# Side-chain recognition at a Crp-like helix-turn-helix domain

The target was a Crp-like helix-turn-helix domain protein from Hyphomicrobiales.

Target sequence: MHIHERLARWLLMSHDRVDGDEIILTHDFIALMLGVRRPSITTGLHLLEGKKLVRSERGRITIRDRRGLEDFAGEAYGKPEEEYSQLFGPQN

Starting binder sequence: MSEFEKALIYLRELILAQVEGDKKKAKKAAKKMAKYLTGKQKEHFKEYQEAYKRLLKEHPNASKDEMFVKIMHIGAKLFEKLKKEAEAQ

Predicted structure:
């Protein structure tokens, strides 16, 4: 699973479980948890913003187009929770 | 690798273990993480562990998915507090 699809999946999982469309996460924390450097997360969020799927602010990510984000994440989204290691595990 | 970077490695391991509900792995990660914290960082870590215990007590029947967002939220707060303290030193 590519890093940008992993990011999208995490945002969708969070969106399912919060009230409203705002997700309180920072670029540095996402980078830590996904096992990548911050610039990869900043680039990924910029890509999603360019597609009008999210809006990224300091410490806050807002879901703008839920369906589009699901399409971007692909079939990986919605799998059972035992697959968290694929989301957060080391990359090959 | 700096002491702070080592603490962050174990913070990631702790959070993931708690999301998975793996108590043994979580205990090991927390013990390792604590070795690399000093001063106010230890206070922030204690606050995190208390917050996690409250989440478990308040949500005894929550699924892993329900707890995922809650644990990530308190983990993100701890991460930012640890980073702020490291930058001040």
């Amino acid at each position: 699973m590519h890093i940008h699809e992993r990011l999208a999946r995490w945002l969708l999982m969070s969106h399912d479980r919060v009230d409203g469309d705002e997700i309180i996460l920072t670029h540095d924390f996402i980078a830590l948890m996904l096992g990548v450097r911050r610039p990869s997360i900043t680039t990924g969020l910029h890509l999603l913003e360019g597609k009008k799927l999210v809006r990224s602010e300091r410490g806050r990510i807002t879901i703008r187009d839920r369906r589009g984000l699901e399409d971007f994440a692909g079939e990986a989204y919605g799998k059972p929770e035992e697959e968290y290691s694929q989301l957060f595990g080391p990359q090959n | 690798m700096s002491e702070f970077e080592k603490a962050l490695i174990y913070l990631r391991e702790l959070i993931l273990a708690q999301v998975e509900g793996d108590k043994k792995k979580a205990k090991k990660a927390a013990k390792k993480m604590a070795k690399y914290l000093t001063g106010k960082q230890k206070e922030h870590f204690k606050e995190y562990q208390e917050a996690y215990k409250r989440l478990l007590k308040e949500h005894p029947n929550a699924s892993k998915d329900e707890m995922f967002v809650k644990i990530m939220h308190i983990g993100a707060k701890l991460f930012e507090k640890l980073k702020k303290e490291a930058e001040a030193q």

All complexes described here were computer models, and the binding outcomes drawn from them are predictions, not measurements.

## 1. Leu11Ala and Arg12Leu

Leu11Ala and Arg12Leu, both in the binder's first helix, brought a large predicted loss against the starting design, which remained the reference. Leu11 had only grazed target Leu32. Arg12, however, had packed against target Leu32 and Met33 and hydrogen-bonded to the backbone of both, as well as that of Phe88. The edited binder could not be placed reliably. A leucine side chain cannot donate hydrogen bonds, so the arginine was probably the costlier removal.

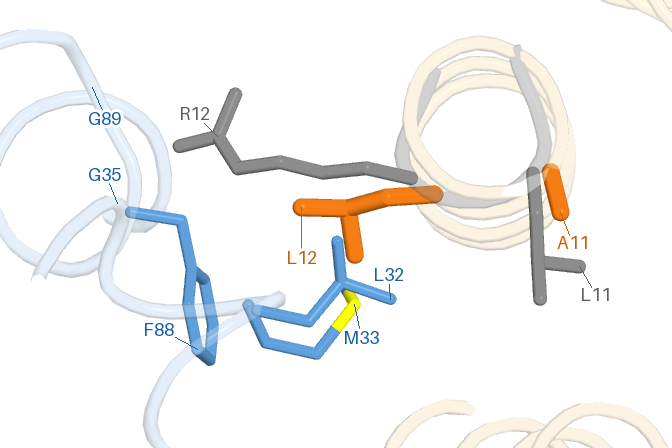
Arg12Leu and Leu11Ala laid onto the earlier pose near target Leu32, Met33 and Phe88, with old side chains gray, new ones orange and target residues blue. Here and below, any dashes link polar atoms that lie close in one sampled model; some don't hold up in repeat predictions, and the text doesn't count them.

## 2. Glu66Gln and Phe79Leu

With Glu66Gln and Phe79Leu in the fourth helix, the design scored about level with the reference and was not kept. Leu79 covered the same target residues as the phenylalanine: Asp28, Phe29 and Leu32. A nonpolar side chain therefore seemed sufficient there, with or without a ring. Binder position 66 gave up only a marginal contact with target Arg17.

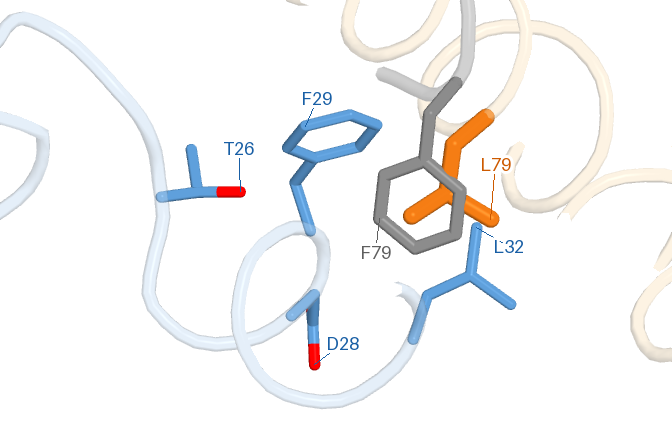
Phe79Leu beside target Asp28, Phe29 and Leu32.

## 3. Leu16Val and Val19Tyr

Pairing Leu16Val with Val19Tyr in the first helix gave a predicted loss, and both were dropped. Leu16 had reached target Met33 and Phe88, whereas the shorter valine reached only Phe88. Tyr19 kept the packing against target Tyr84 and added a hydrogen bond to it, but binder Arg12 lost its bond to the backbone of target Leu32. The new polar contact apparently did not repay these losses.

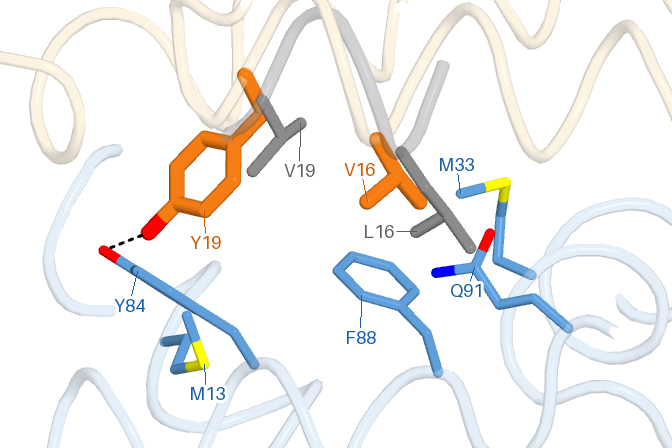
Leu16Val and Val19Tyr near target Met33, Tyr84 and Phe88.

## 4. Asp65Gly and Phe79Lys

The design carrying Asp65Gly and Phe79Lys scored far below the reference and was discarded. Asp65 had formed a salt bridge with target Arg17 and a hydrogen bond to Tyr84, while Phe79 had covered target Phe29 and Leu32. No dependable binding geometry emerged. Removing one side chain and charging another may have loosened the fourth helix at two distant points, and glycine also tends to destabilize helices.

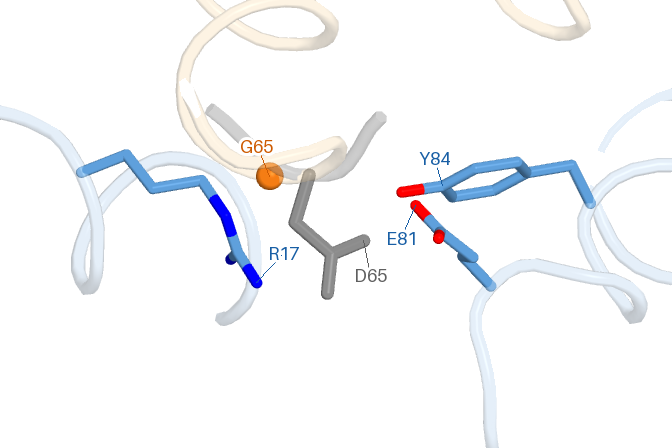
Asp65Gly laid onto the earlier pose near target Arg17, Glu81 and Tyr84.

## 5. Arg12Leu and Ile15Glu

A large predicted loss followed Arg12Leu and Ile15Glu, so the reference stood. The model again failed to settle on a placement. Besides removing the arginine's backbone bonds, the pair put a carboxylate where Ile15 had packed against target Phe29 and Met33. Burying a charge against such nonpolar groups is usually costly, although the two effects could not be separated.

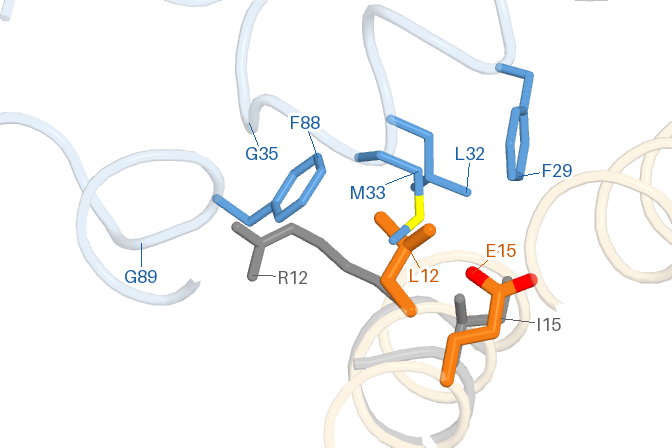
Arg12Leu and Ile15Glu laid onto the earlier pose near target Phe29, Leu32, Met33 and Phe88.

## 6. Met72Tyr

Met72Tyr, alone in the middle of the fourth helix, scored below the reference and was set aside. The tyrosine touched the same target residues as the methionine (Trp10, Phe29, Met33 and Phe88), and its hydroxyl found no partner. Neighboring binder Phe68 lost contact with target Trp10 and picked up Arg17. In this setting, the rigid ring may have fitted less comfortably than the flexible methionine.

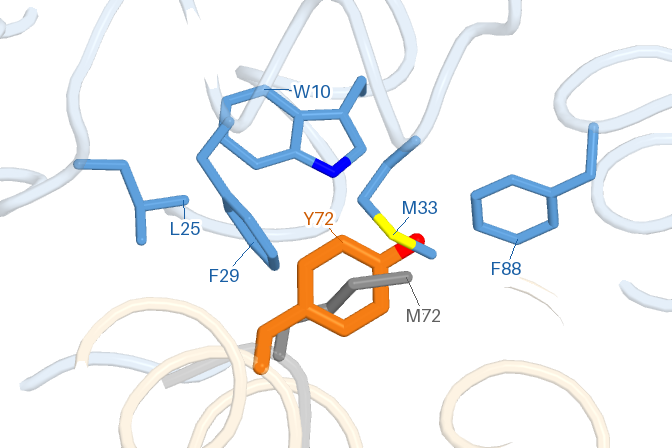
Met72Tyr among target Trp10, Phe29, Met33 and Phe88.

## 7. Glu13Lys and Ala76Gln

Glu13Lys and Ala76Gln yielded a predicted gain, and this design became the reference. Ala76 had touched only target Phe29. Glutamine kept that contact, packed against Leu25, and hydrogen-bonded to the backbone of Ile24 and Thr26 and to the Thr26 side chain. Its amide, both donor and acceptor, suited this exposed stretch of strand and loop. Binder position 13 made no lasting contact before or after, so Gln76 was the likelier contributor, though the charge reversal could also have mattered.

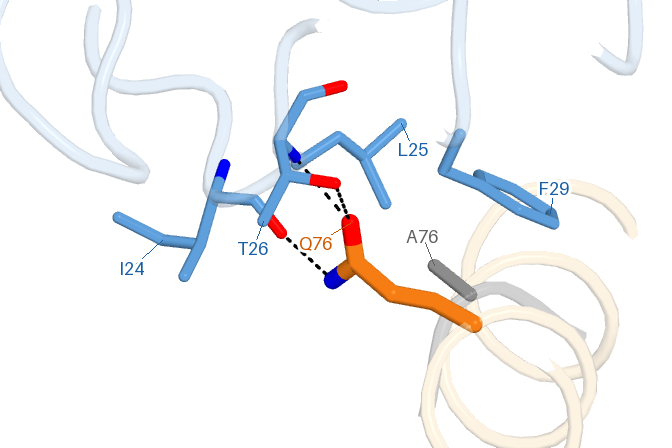
Ala76Gln beside target Ile24, Leu25, Thr26 and Phe29.

## 8. Glu80Leu and Lys83Gln

Predicted binding was essentially unchanged by Glu80Leu and Lys83Gln, and neither was retained. Late in the fourth helix, Glu80 had hydrogen-bonded to target Thr26 and Lys83 had formed a salt bridge with target Asp28. Their replacements merely brushed those partners. Such peripheral polar pairs compete with water, which may explain why they were dispensable.

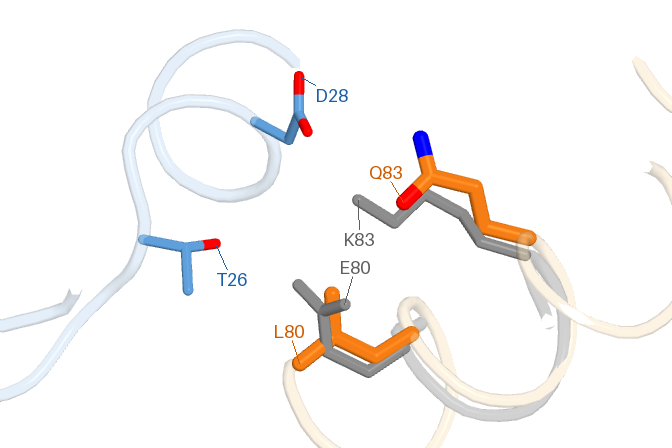
Glu80Leu and Lys83Gln near target Thr26 and Asp28.

## 9. Phe79Lys

On its own, Phe79Lys produced a predicted loss and was not adopted. The lysine formed a salt bridge with target Asp28 and still touched Leu32, but it no longer packed against Phe29. Binder Glu80 also lost its bond to target Thr26. Since leucine had been tolerated here, nonpolar coverage appeared to be worth more than an extra ion pair.

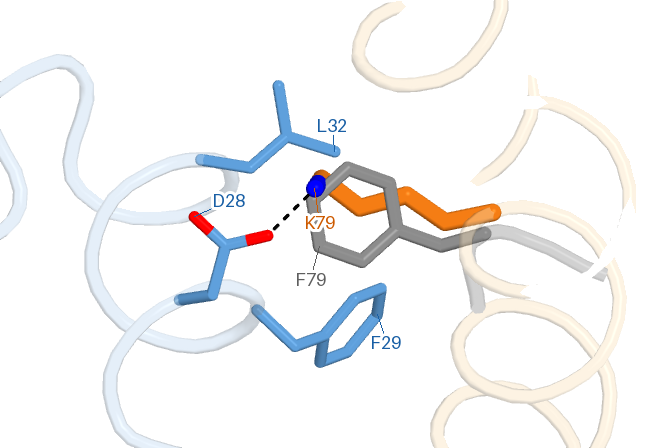
Phe79Lys beside target Asp28, Phe29 and Leu32.

## 10. Arg12Tyr and Gln76Tyr

Introducing Arg12Tyr and Gln76Tyr left the design scoring far below the reference, which was kept. Both original side chains had hydrogen-bonded to the target backbone, Arg12 at Met33 and Phe88, and Gln76 at Ile24 and Thr26. The new complex was too uncertain for contacts to be read. A single hydroxyl on a bulky ring probably could not reproduce either set of bonds.

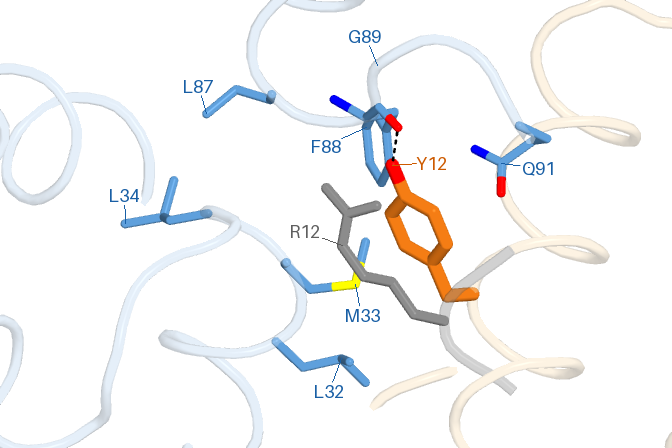
Arg12Tyr near target Leu32, Met33 and Phe88.

## 11. Ile15Tyr and Gln76Tyr

Ile15Tyr with Gln76Tyr caused a large predicted loss and went no further. Tyr76 lay against target Leu25, Thr26 and Phe29 but made none of the glutamine's hydrogen bonds. Tyr15 kept target Met33 and lost Phe29, while binder Leu16 slipped off Met33. New contacts appeared from binder Leu8 to target Leu32 and from binder Lys64 to target Tyr84, suggesting that the rings had shifted the fit.

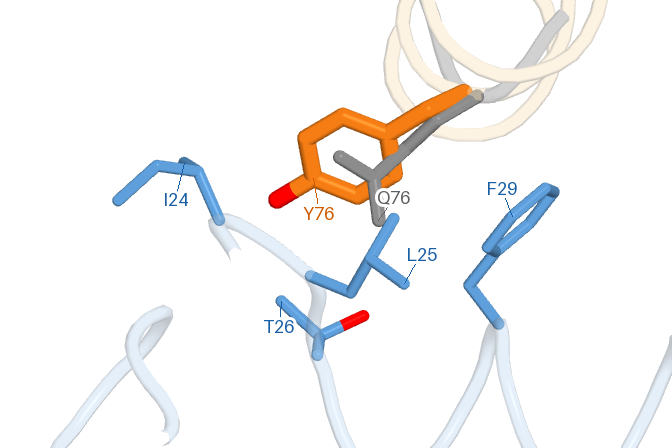
Gln76Tyr beside target Ile24, Leu25, Thr26 and Phe29.

## 12. Val19Ile

Val19Ile made no appreciable difference to the prediction, so valine stayed. Both side chains packed against target Tyr84, and the extra carbon found no further partner.

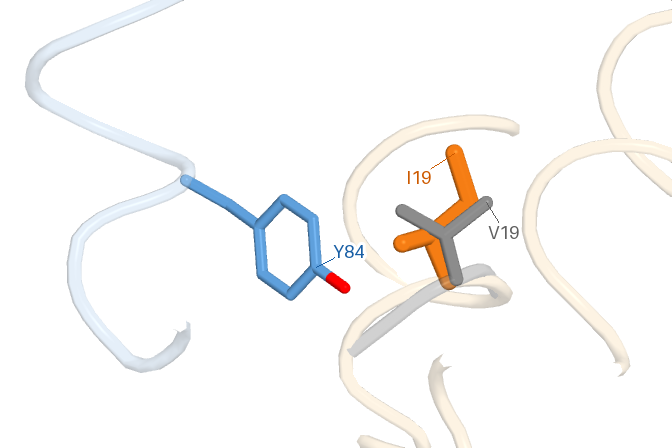
Val19Ile beside target Tyr84.

## 13. Asp65Tyr

The Asp65Tyr design scored on a par with the reference and did not replace it. In the reference, Asp65 touched target Arg17 and Pro80 and formed a salt bridge with the arginine. Tyrosine retained only the packing against Arg17. Either the salt bridge contributed little, or a ring lying against the arginine made up for it.

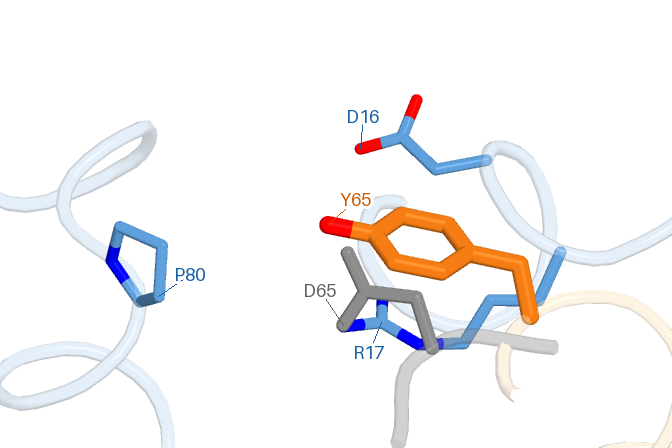
Asp65Tyr near target Asp16, Arg17 and Pro80.

## 14. Val19Ala and Gln76Ser

Two shortening edits, Val19Ala and Gln76Ser, led to a predicted loss and were abandoned. Ala19 no longer reached target Tyr84. Ser76 touched target Phe29 but, although polar, seemed too short to bond with Ile24 and Thr26. Binder Lys13 gained a hydrogen bond to the backbone of target Asn92, which evidently did not compensate.

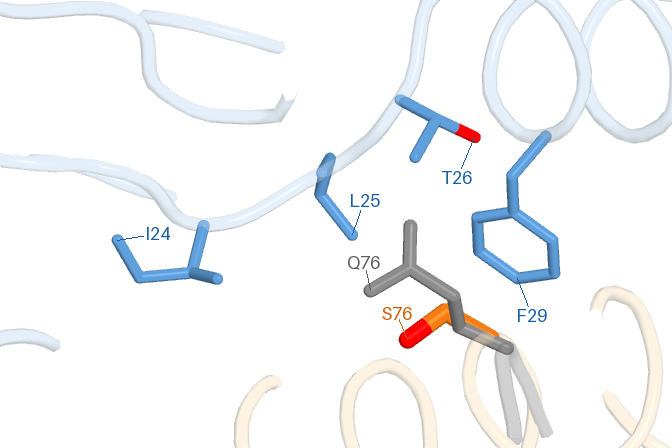
Gln76Ser near target Ile24, Leu25, Thr26 and Phe29.

## 15. Gln76Gly and Phe79His

Gln76Gly combined with Phe79His scored below the reference, and neither edit was carried forward. Glycine lost all of the glutamine's hydrogen bonds and scarcely met target Phe29. Histidine kept the contacts with target Asp28, Phe29 and Leu32, but offered them a more polar ring. Either change could have contributed to the loss.

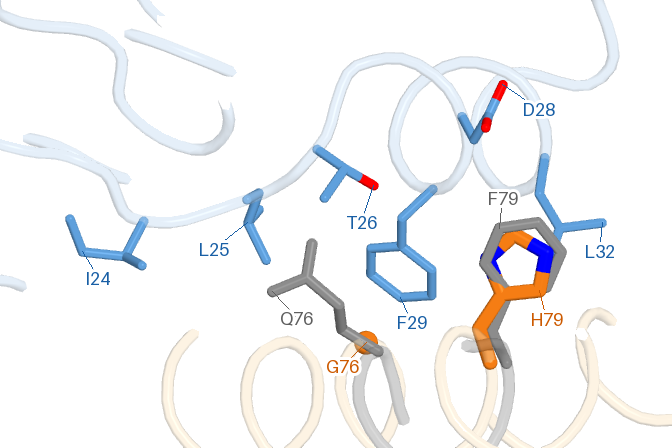
Phe79His and Gln76Gly near target Ile24, Thr26, Asp28, Phe29 and Leu32.

## 16. Asp65Asn and Gln76Gly

For Asp65Asn and Gln76Gly the prediction was roughly neutral, leaving the reference in place. Gly76 again gave up the bonds to target Ile24 and Thr26. Asn65 still packed against target Arg17 and exchanged the salt bridge for a hydrogen bond to target Glu81. Removing a negative charge near that glutamate may have offset the missing glutamine, or Gln76 may have mattered less than its contacts implied.

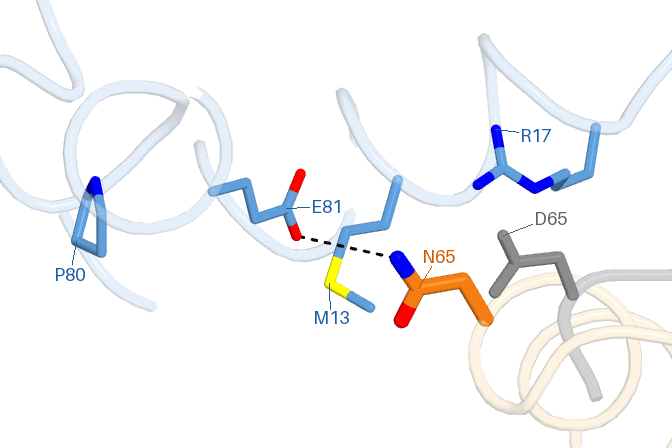
Asp65Asn near target Arg17, Pro80 and Glu81.

## 17. Leu16Ile and Asp65Arg

Leu16Ile and Asp65Arg together gave a predicted gain and defined a new reference. Ile16 preserved the packing against target Met33 and Phe88 and added Gln91. Arg65 traded the salt bridge with target Arg17 for bridges to Asp16 and Glu81. It also packed against Arg17, despite their like charges, and made a backbone hydrogen bond with it. The acidic neighbors plausibly outweighed the repulsion, but neither edit was tested alone.

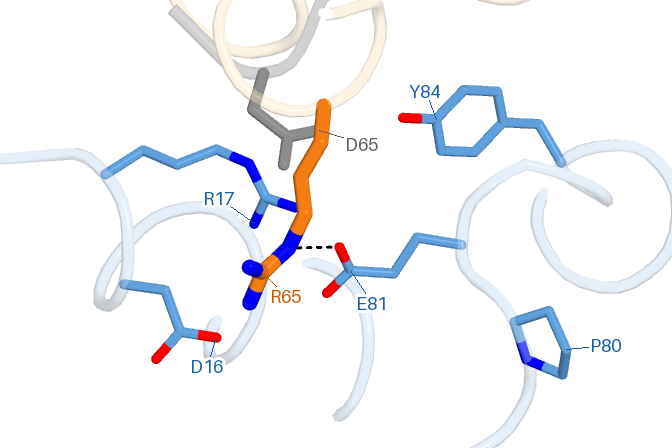
Asp65Arg among target Asp16, Arg17 and Glu81.

## 18. Met72Tyr

Made on the current reference, Met72Tyr scored above it and was adopted. The tyrosine kept target Trp10 and Phe29, gave up the methionine's contacts with Met33 and Phe88, and instead packed against Leu25 and hydrogen-bonded to Ser14. In design 6 the same edit had brought a predicted loss, with the hydroxyl unpaired. The intervening edits may have let the ring sit differently, although the contacts did not show which was responsible.

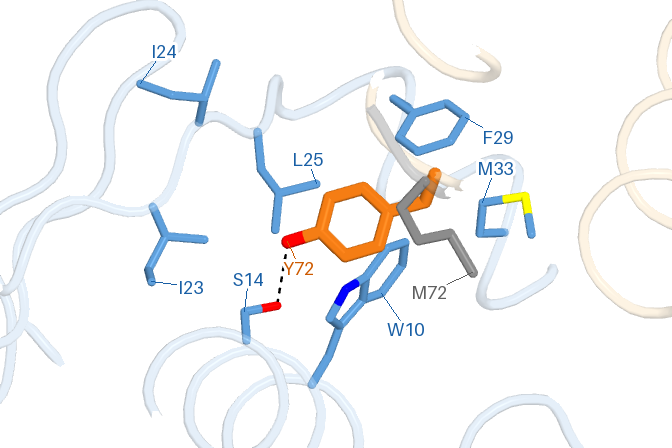
Met72Tyr among target Trp10, Ser14, Leu25, Phe29 and Met33.

## 19. Tyr72Val

Tyr72Val resulted in a predicted loss, and the tyrosine was kept. Valine touched only target Phe29, losing Trp10, Leu25 and the bond to Ser14. Binder Val69 also lost contact with target Ser14. The small, branched side chain probably left this pocket underfilled.

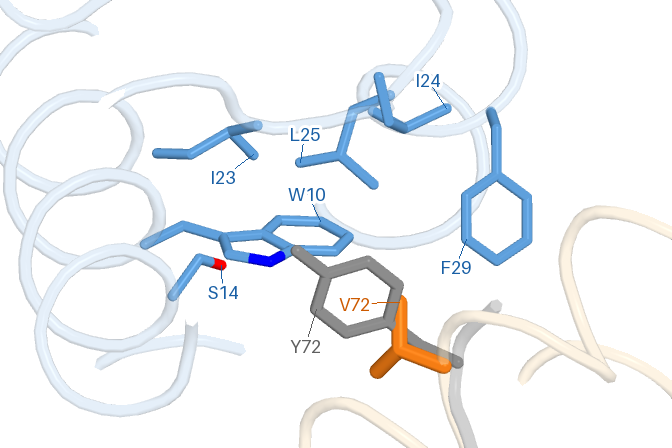
Tyr72Val near target Trp10, Ser14, Leu25 and Phe29.

## The final design

Design 18 was the best overall, carrying Glu13Lys, Leu16Ile, Asp65Arg, Met72Tyr and Ala76Gln. It showed a large predicted gain over the starting binder, and its interface was modeled with confidence.

Final binder sequence: MSEFEKALIYLRKLIIAQVEGDKKKAKKAAKKMAKYLTGKQKEHFKEYQEAYKRLLKEHPNASKREMFVKIYHIGQKLFEKLKKEAEAQ

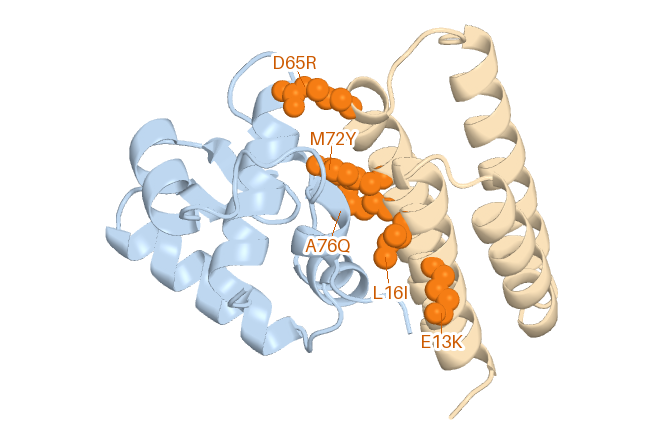
The whole final complex, with the target pale blue, the binder pale orange and the side chains that differ from the start as orange spheres.

## What the target wants from a binder

The predictions favored a nonpolar core contributed by two binder helices. In the first, aliphatic residues at 15, 16 and 19 covered target Phe29, Met33, Phe88 and Tyr84. In the fourth, Phe68 and Val69, neither of them edited, lay against the target helix bearing Trp10 and Arg17. Position 79 accepted phenylalanine or leucine over target Phe29 and Leu32. Position 72 favored a long side chain, with tyrosine ahead of methionine only in the setting where it reached target Ser14.

Around that core, the models favored polar side chains long enough to reach the target backbone. Every design lacking binder Arg12 lost a reliable pose, although each also carried a second edit. Glutamine was the preferred residue at 76, on less uniform evidence. Position 65 was tolerant, and arginine there, near target Asp16, accompanied a predicted gain. The polar contacts of binder positions 80 and 83 appeared optional.

The predictions argued against lysine at 79 and valine at 72. From paired edits, they also cautioned against replacing Arg12, placing charge or a large ring at 15, shortening 16 or 19, and using tyrosine at 76. New hydrogen bonds and salt bridges did not ensure a predicted gain when they came at the expense of nonpolar packing.